The target is the UPF0235 protein emb_1c0171 from Actinomycetota.

Target sequence: MGVVFGVKVTPKARSNGCDGWSGAELAVRVTAAPDRGQANAAVCAVIADALGVPKSSVRVVRGHTSRHKLVEVDGVDEPDLERAFGPRPTPLL

Starting nanobody (VHH) sequence: QLQLVESGGGLVQAGGSMRLSCAASRNIVDYLLGWHRQAPGKQRELVAKIIDDRPSMADSVKGRFTISRDNTKNTVYLQMNSLKVEDTAVYYCAALHLDNFDSYWGQGTQVTVSS

Predicted starting complex, target first:
């Protein structure tokens, strides 16, 4: 069963990366332009790399054209997210 | 504000079936819906969730439990078949708003599976 969480994306950043939780959202920087397809693919790749899972395990399920996205990741659980990104202030759904 | 009220819990013999319902106070189309459970002395765990029409189940209940939603009745269901004593827990309905990520929890309903 995949875990689902919010992501706030900063496009056109100097580097790709994850900056921990800001409230319920994981802060993600991508170098990609805000083009919907390029930014979404970059977000999935950054998250997959940080978690050590295949990119195909990560998908945007809502907010495809928004900086505020809902992302689902298969093959991980809440401890895996905590290990990679730090403790989240609210329980996962 | 979204209010969630679970019902349908109670006592059931191992091997039996039970259906939980979760009534929402408003339209649920824009929500991820889920069921969590907490057994005595254990941490709360996610059992099932549904995004739009895409259900997913925890491995411990796969093939036995099914989540579904009826948007016209603002209701989420958990069908529990082949119940085991280890399924004994308080079951909580939960919702996550898909656009702003606000979360809401019900008060829970007790499910007790006797051998």
């Amino acid at each position: 069963m995949g875990v689902v969480f919010g992501v706030k994306v900063t496009p056109k950043a100097r580097s790709n990366g994850c900056d921990g939780w800001s409230g319920a959202e994981l802060a993600v920087r991508v170098t990609a332009a805000p083009d919907r397809g390029q930014a979404n693919a970059a977000v999935c790749a950054v998250i997959a790399d940080a978690l050590g899972v295949p990119k195909s395990s990560v998908r945007v399920v809502r907010g495809h054209t928004s900086r505020h996205k809902l992302v689902e990741v298969d093959g991980v659980d809440e401890p895996d997210l905590e290990r990679a990104f730090g403790p989240r202030p609210t329980p996962l759904l | 504000q979204l209010q969630l009220v679970e019902s349908g819990g109670g006592l059931v013999q191992a091997g039996g079936s039970m259906r939980l319902s979760c009534a929402a106070s408003r339209n649920i189309v824009d929500y991820l819906l889920g069921w969590h459970r907490q057994a005595p002395g254990k941490q709360r765990e996610l059992v099932a969730k549904i995004i739009d029409d895409r259900p997913s189940m925890a491995d411990s209940v796969k093939g036995r439990f099914t989540i579904s939603r009826d948007n016209t009745k603002n209701t989420v269901y958990l069908q529990m078949n082949s119940l085991k004593v280890e399924d004994t827990a308080v079951y909580y309905c939960a919702a996550l708003h898909l656009d702003n990520f606000d979360s809401y929890w019900g008060q829970g309903t007790q499910v007790t599976v006797s051998s």

All structures here are predicted, and every effect on binding is judged from calculations on the modelled interface, not from measurement.

## Variant 1: L96V

L96V, in CDR3 of the binder (numbered sequentially along the chain), is predicted to be harmless but brings no gain. Leu96 only grazes the target's Leu70 and Leu93, while the shorter, branched valine settles against Leu92 and Leu93 in the target's C-terminal tail. Elsewhere, binder Asp30 gains a salt bridge to target Arg62, and binder Ile51 and Phe101 reach target Leu70 and Ala24, respectively. The contacts do not explain why these additions earn nothing. The parent sequence keeps Leu96.

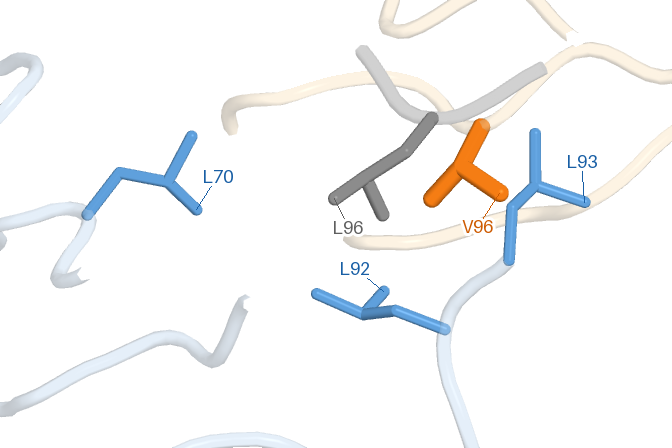
L96V is shown with the old side chain in gray, the new one in orange, and target Leu70, Leu92 and Leu93 in blue. Dashes in these pictures mark polar contacts in a single prediction; the text goes by what most predictions agree on, which may be fewer bonds.

## Variant 2: S56Y

The CDR2 substitution S56Y ranks lower than the parent sequence. Ser56 rests against target Met1. Tyrosine keeps that contact and extends to target Glu72, forming a hydrogen bond with it.

However, binder Lys49 loses its salt bridge to that same glutamate and its contact with target Val4, and binder Leu46 comes away from target Leu93. A few contacts form elsewhere, but the likely reading is that the large ring disturbs its neighbours at a cost the new hydrogen bond cannot repay. Ser56 stays.

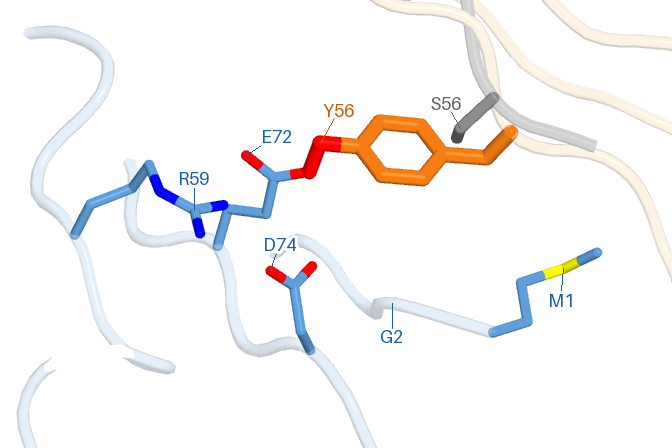
S56Y is shown with target Met1, Gly2, Arg59, Glu72 and Asp74.

## Variant 3: M57H

Predicted affinity is essentially unchanged by M57H. This CDR2 residue lies at the margin of the interface, where methionine and histidine alike only brush target Met1. There seems to be little for a more polar side chain to gain or disrupt, and Met57 is retained.

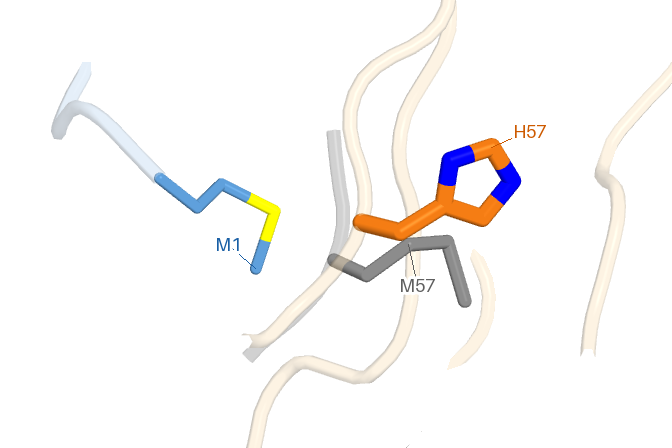
M57H is shown beside target Met1.

## Variant 4: L32V

L32V, in CDR1, is expected to help. Both leucine and valine lie against Val4, on a target strand, and Leu93, at the end of the target's tail. The differences appear nearby: the binder's framework residue His36 trades its packing against target Leu93 for a hydrogen bond to the backbone of Leu92, and binder Lys49 leaves target Met1.

The smaller side chain may let the tail seat better while preserving the hydrophobic contact. L32V becomes part of the parent sequence.

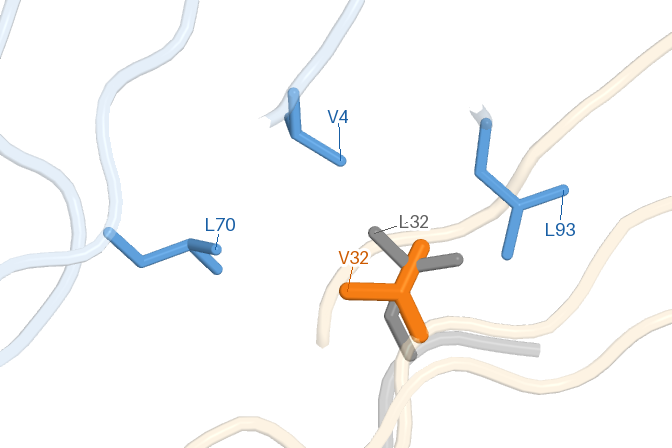
L32V is shown among target Val4, Leu70 and Leu93.

## Variant 5: L96G

The calculation disfavors L96G. In the parent sequence, Leu96 sits loosely among target Val4, Leu70 and Leu93, whereas glycine makes only marginal contact with Leu92 and Leu93. Despite some gains elsewhere, binder His36 loses its hydrogen bond to the tail, Phe101 loses target Lys69, and Trp105 loses target Pro91.

Since valine was tolerated earlier, the position probably needs some nonpolar bulk, even if it makes little direct contact. Glycine would leave a gap and could also make CDR3 more flexible. The substitution is dropped.

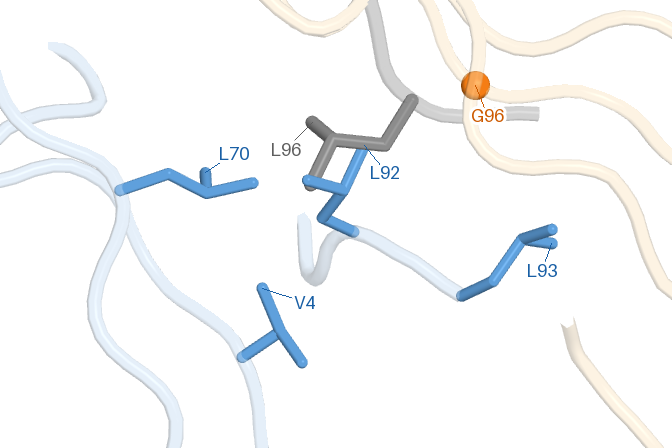
L96G is shown with target Val4, Leu70, Leu92 and Leu93.

## Variant 6: S103F

With S103F in CDR3, predicted affinity increases. The small, polar serine hardly reaches target Thr90, while phenylalanine lies against target Pro91 and Leu93. Aromatic rings pair well with both proline rings and aliphatic side chains. No other contact changes, so better coverage of the hydrophobic tail is the likely source of the gain. The parent sequence now carries L32V/S103F.

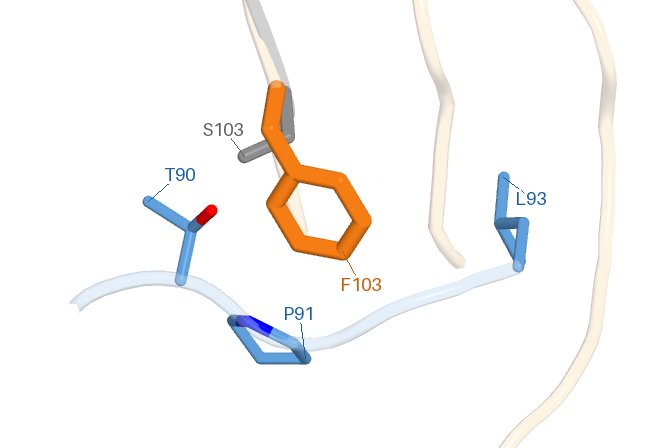
S103F is shown alongside target Thr90, Pro91 and Leu93.

## Variant 7: F103M

F103M, at the position just changed, is predicted to be harmful. Methionine still meets target Leu93 but gives up Pro91. A new salt bridge from binder Asp30 to target Arg62 and a contact between binder Lys49 and target Val4 do not compensate. Hydrophobicity alone appears insufficient here, as the broad, rigid ring spans the tail in a way the flexible chain does not. Phe103 is kept.

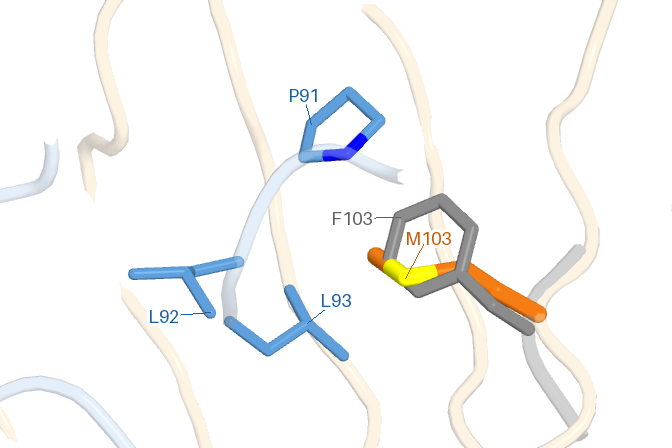
F103M is shown with target Pro91, Leu92 and Leu93.

## Variant 8: K49T

K49T, in CDR2, is expected to hurt. Lys49 donates a hydrogen bond to the backbone of target Gly2, forms a salt bridge with target Glu72 and leans on target Leu93. Threonine retains only the Leu93 contact.

Binder Ser56 takes over hydrogen bonding to Gly2 but loses its contact with target Met1, and binder Ile51 gains target Val4. Threonine presumably lacks the reach and charge to link these separate parts of the target, and Lys49 remains.

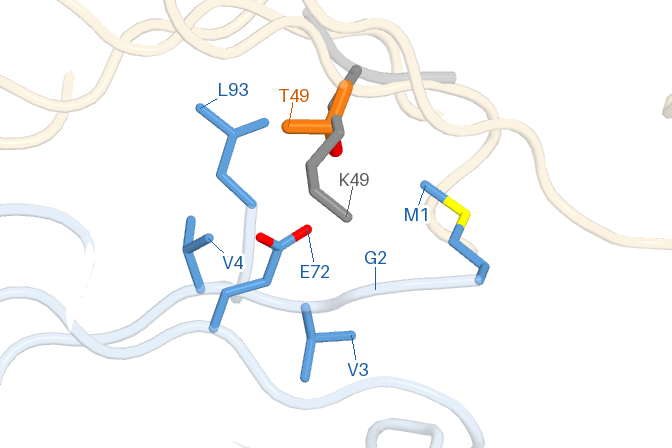
K49T is shown with target Met1 through Val4, Glu72 and Leu93.

## Variant 9: M57Y

M57Y ranks about level with the parent sequence. Tyrosine, like methionine, makes only glancing contact with target Met1. The same ring was disfavored at neighbouring position 56, which suggests that position 57 is far enough from the interface to take extra bulk. The substitution is not carried forward.

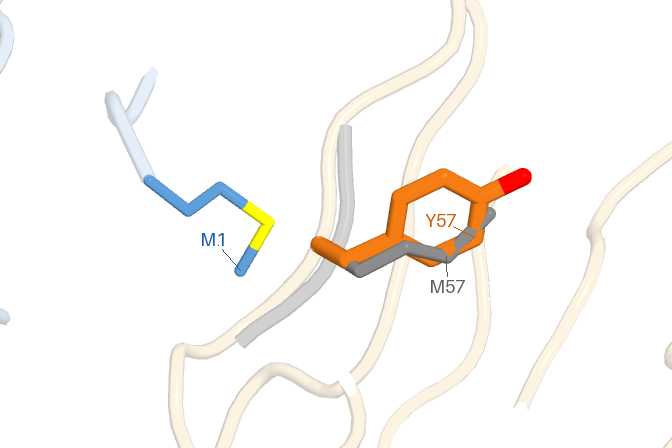
M57Y is shown next to target Met1.

## Variant 10: G34R

The CDR1 substitution G34R ranks far lower than the parent sequence. Gly34 lies just within reach of target Leu93. With arginine, the prediction cannot place the binder reliably, so there are no new contacts to interpret.

One plausible explanation is that the absence of a side chain leaves room for the end of the target's tail, and a long, charged residue would intrude on that largely nonpolar space. Gly34 stays.

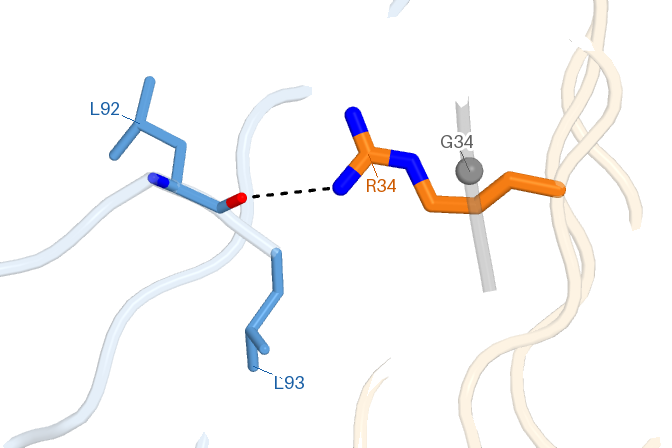
G34R is shown with target Leu92 and Leu93.

## Variant 11: M57I

The calculation is indifferent to M57I. Isoleucine skims target Met1 just as methionine does, and the other contacts hold. Branching close to the backbone seems to be acceptable here, but with no predicted benefit the parent sequence is unchanged.

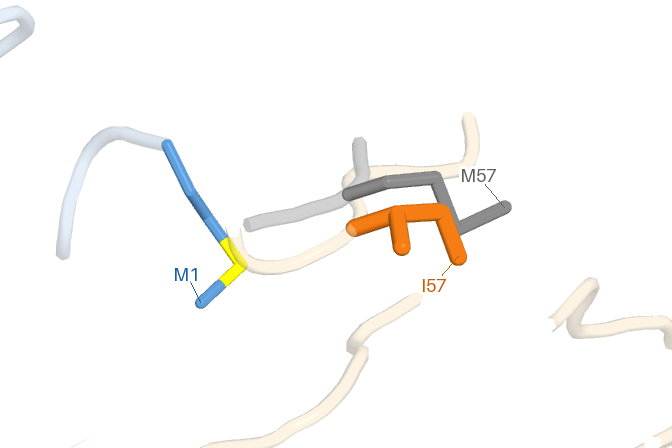
M57I is shown near target Met1.

## Variant 12: L98M

Predicted affinity increases greatly with L98M in CDR3. Leu98 lies against target Arg62, and methionine keeps that contact while also reaching Leu70, another of the target's strand residues. Binder Asp30 gains a salt bridge with Arg62. Binder Lys49 picks up target Val3 and loses its salt bridge with target Glu72.

The longer, unbranched side chain probably suits this surface because it can follow the arginine and still cover the hydrophobic leucine. The Asp30 salt bridge may contribute, but it also appeared in variants that ranked level or lower, so it is unlikely to be the whole explanation. The parent sequence becomes L32V/L98M/S103F.

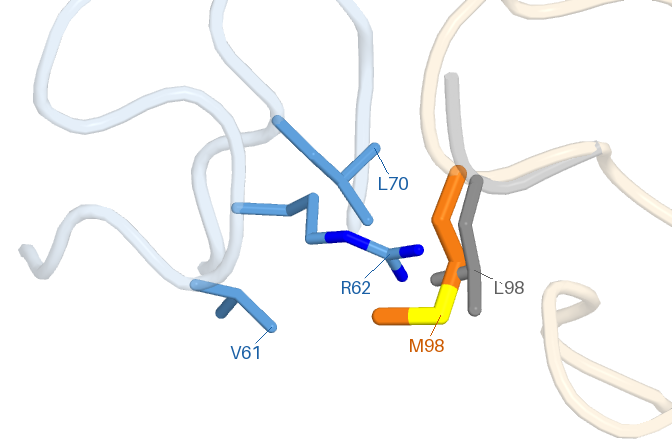
L98M is shown with target Val61, Arg62 and Leu70.

## Variant 13: M57L

M57L is expected neither to help nor to hurt. Either side chain has only a faint contact with target Met1. The choice between leucine and methionine, so consequential at position 98, apparently matters little where neither has much target surface to cover. Met57 is left in place.

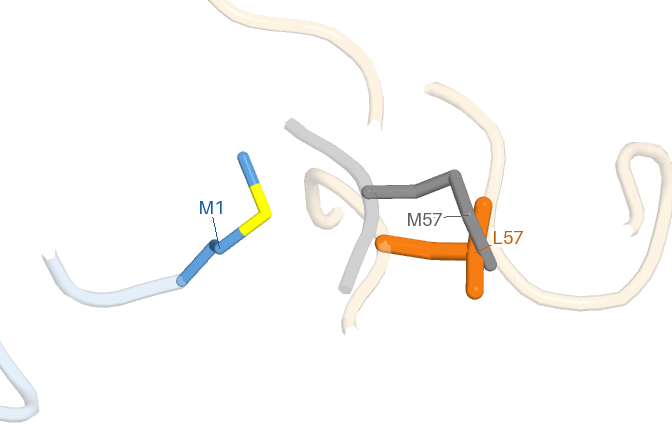
M57L is shown beside target Met1.

## Variant 14: L96N

L96N is strongly disfavored by the calculation. Locally, asparagine looks better connected: in place of leucine's light contacts with target Val4, Leu70 and Leu93, it presses against Leu92 and Leu93 and hydrogen bonds to the Leu93 backbone. Binder Lys49 also recovers its salt bridge with target Glu72.

In exchange, binder Val32 loses target Val4, Lys49 loses target Val3, and His36 loses its hydrogen bond to target Leu92, as it did with glycine at position 96. A polar amide is probably costly to bury among these nonpolar groups, and it may draw the tail out of its preferred position. Leu96 is retained.

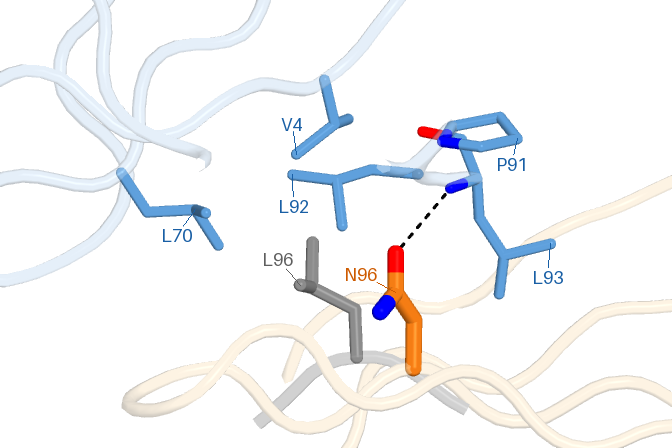
L96N is shown among target Val4, Leu70, Pro91, Leu92 and Leu93.

## Variant 15: F101A

Predicted affinity decreases with F101A in CDR3. Phe101 covers a broad patch of the target's strands, formed by Gly6, Glu25, His68, Lys69 and Leu70. Alanine scarcely reaches target Gly6, Ala24 and Glu25.

A glycine in a strand often leaves a shallow hollow that suits an aromatic ring, and removing the ring likely leaves this one unfilled. New contacts elsewhere with target Val4 and Thr90 do not make up the difference, so Phe101 stays.

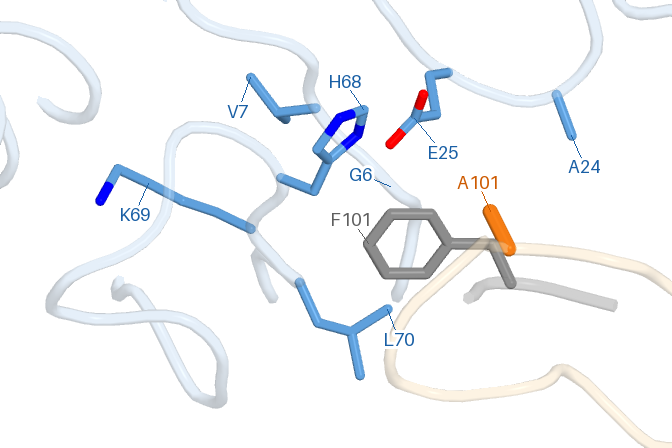
F101A is shown with target Gly6, Val7, Ala24, Glu25, His68, Lys69 and Leu70.

## Variant 16: M57I

M57I, now made in the parent sequence that includes Met98, is again predicted to be harmless, with no advantage. Both side chains remain at the fringe of target Met1, so the change in CDR3 does not seem to have given this position a role. The substitution is not adopted.

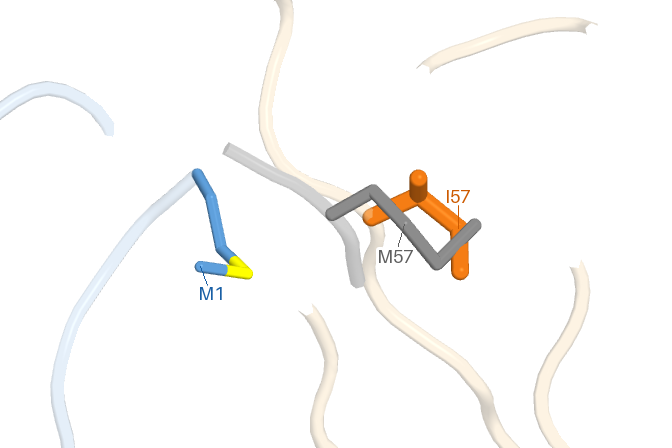
M57I is shown with target Met1.

## What the predictions favor

The best design is L32V/L98M/S103F, from variant 12. It ranks far higher than the starting nanobody, and its interface is predicted with confidence.

Final sequence: QLQLVESGGGLVQAGGSMRLSCAASRNIVDYVLGWHRQAPGKQRELVAKIIDDRPSMADSVKGRFTISRDNTKNTVYLQMNSLKVEDTAVYYCAALHMDNFDFYWGQGTQVTVSS

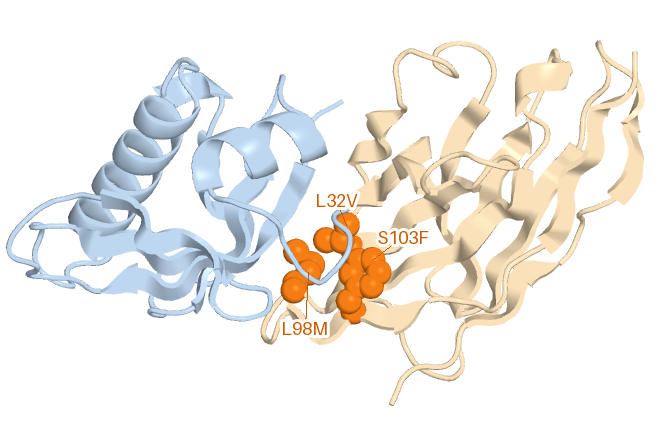
The whole final complex is shown with the target in pale blue, the binder in pale orange, and the side chains that differ from the start as orange spheres.

The predictions favor a binder that gives the target's tail, Pro91 to Leu93, a mostly hydrophobic seat with enough room. On the binder, that means an aromatic ring at 103, valine in preference to leucine at 32, and an aliphatic residue such as leucine or valine at 96. Binder Leu46, Ala94 and Trp105 complete the seat, and His36 hydrogen bonds to the tail's backbone.

Across the target's strands, the favored binder residues are phenylalanine at 101, over the patch around target Gly6, and methionine at 98, spanning target Arg62 and Leu70. The binder's acidic Asp30 and Asp99 pair with that arginine in the model, though neither was varied. Near the target's N-terminus, the calculation prefers lysine at binder position 49, where it reaches the backbone of target Gly2, and a small serine at 56.

The changes predicted to be most damaging are arginine in place of binder Gly34 and a polar asparagine at 96. The predictions also argue against glycine at 96, threonine at 49, tyrosine at 56, and losing the ring at 101 or 103. Position 57 accepts every side chain tried, with no predicted gain from any of them.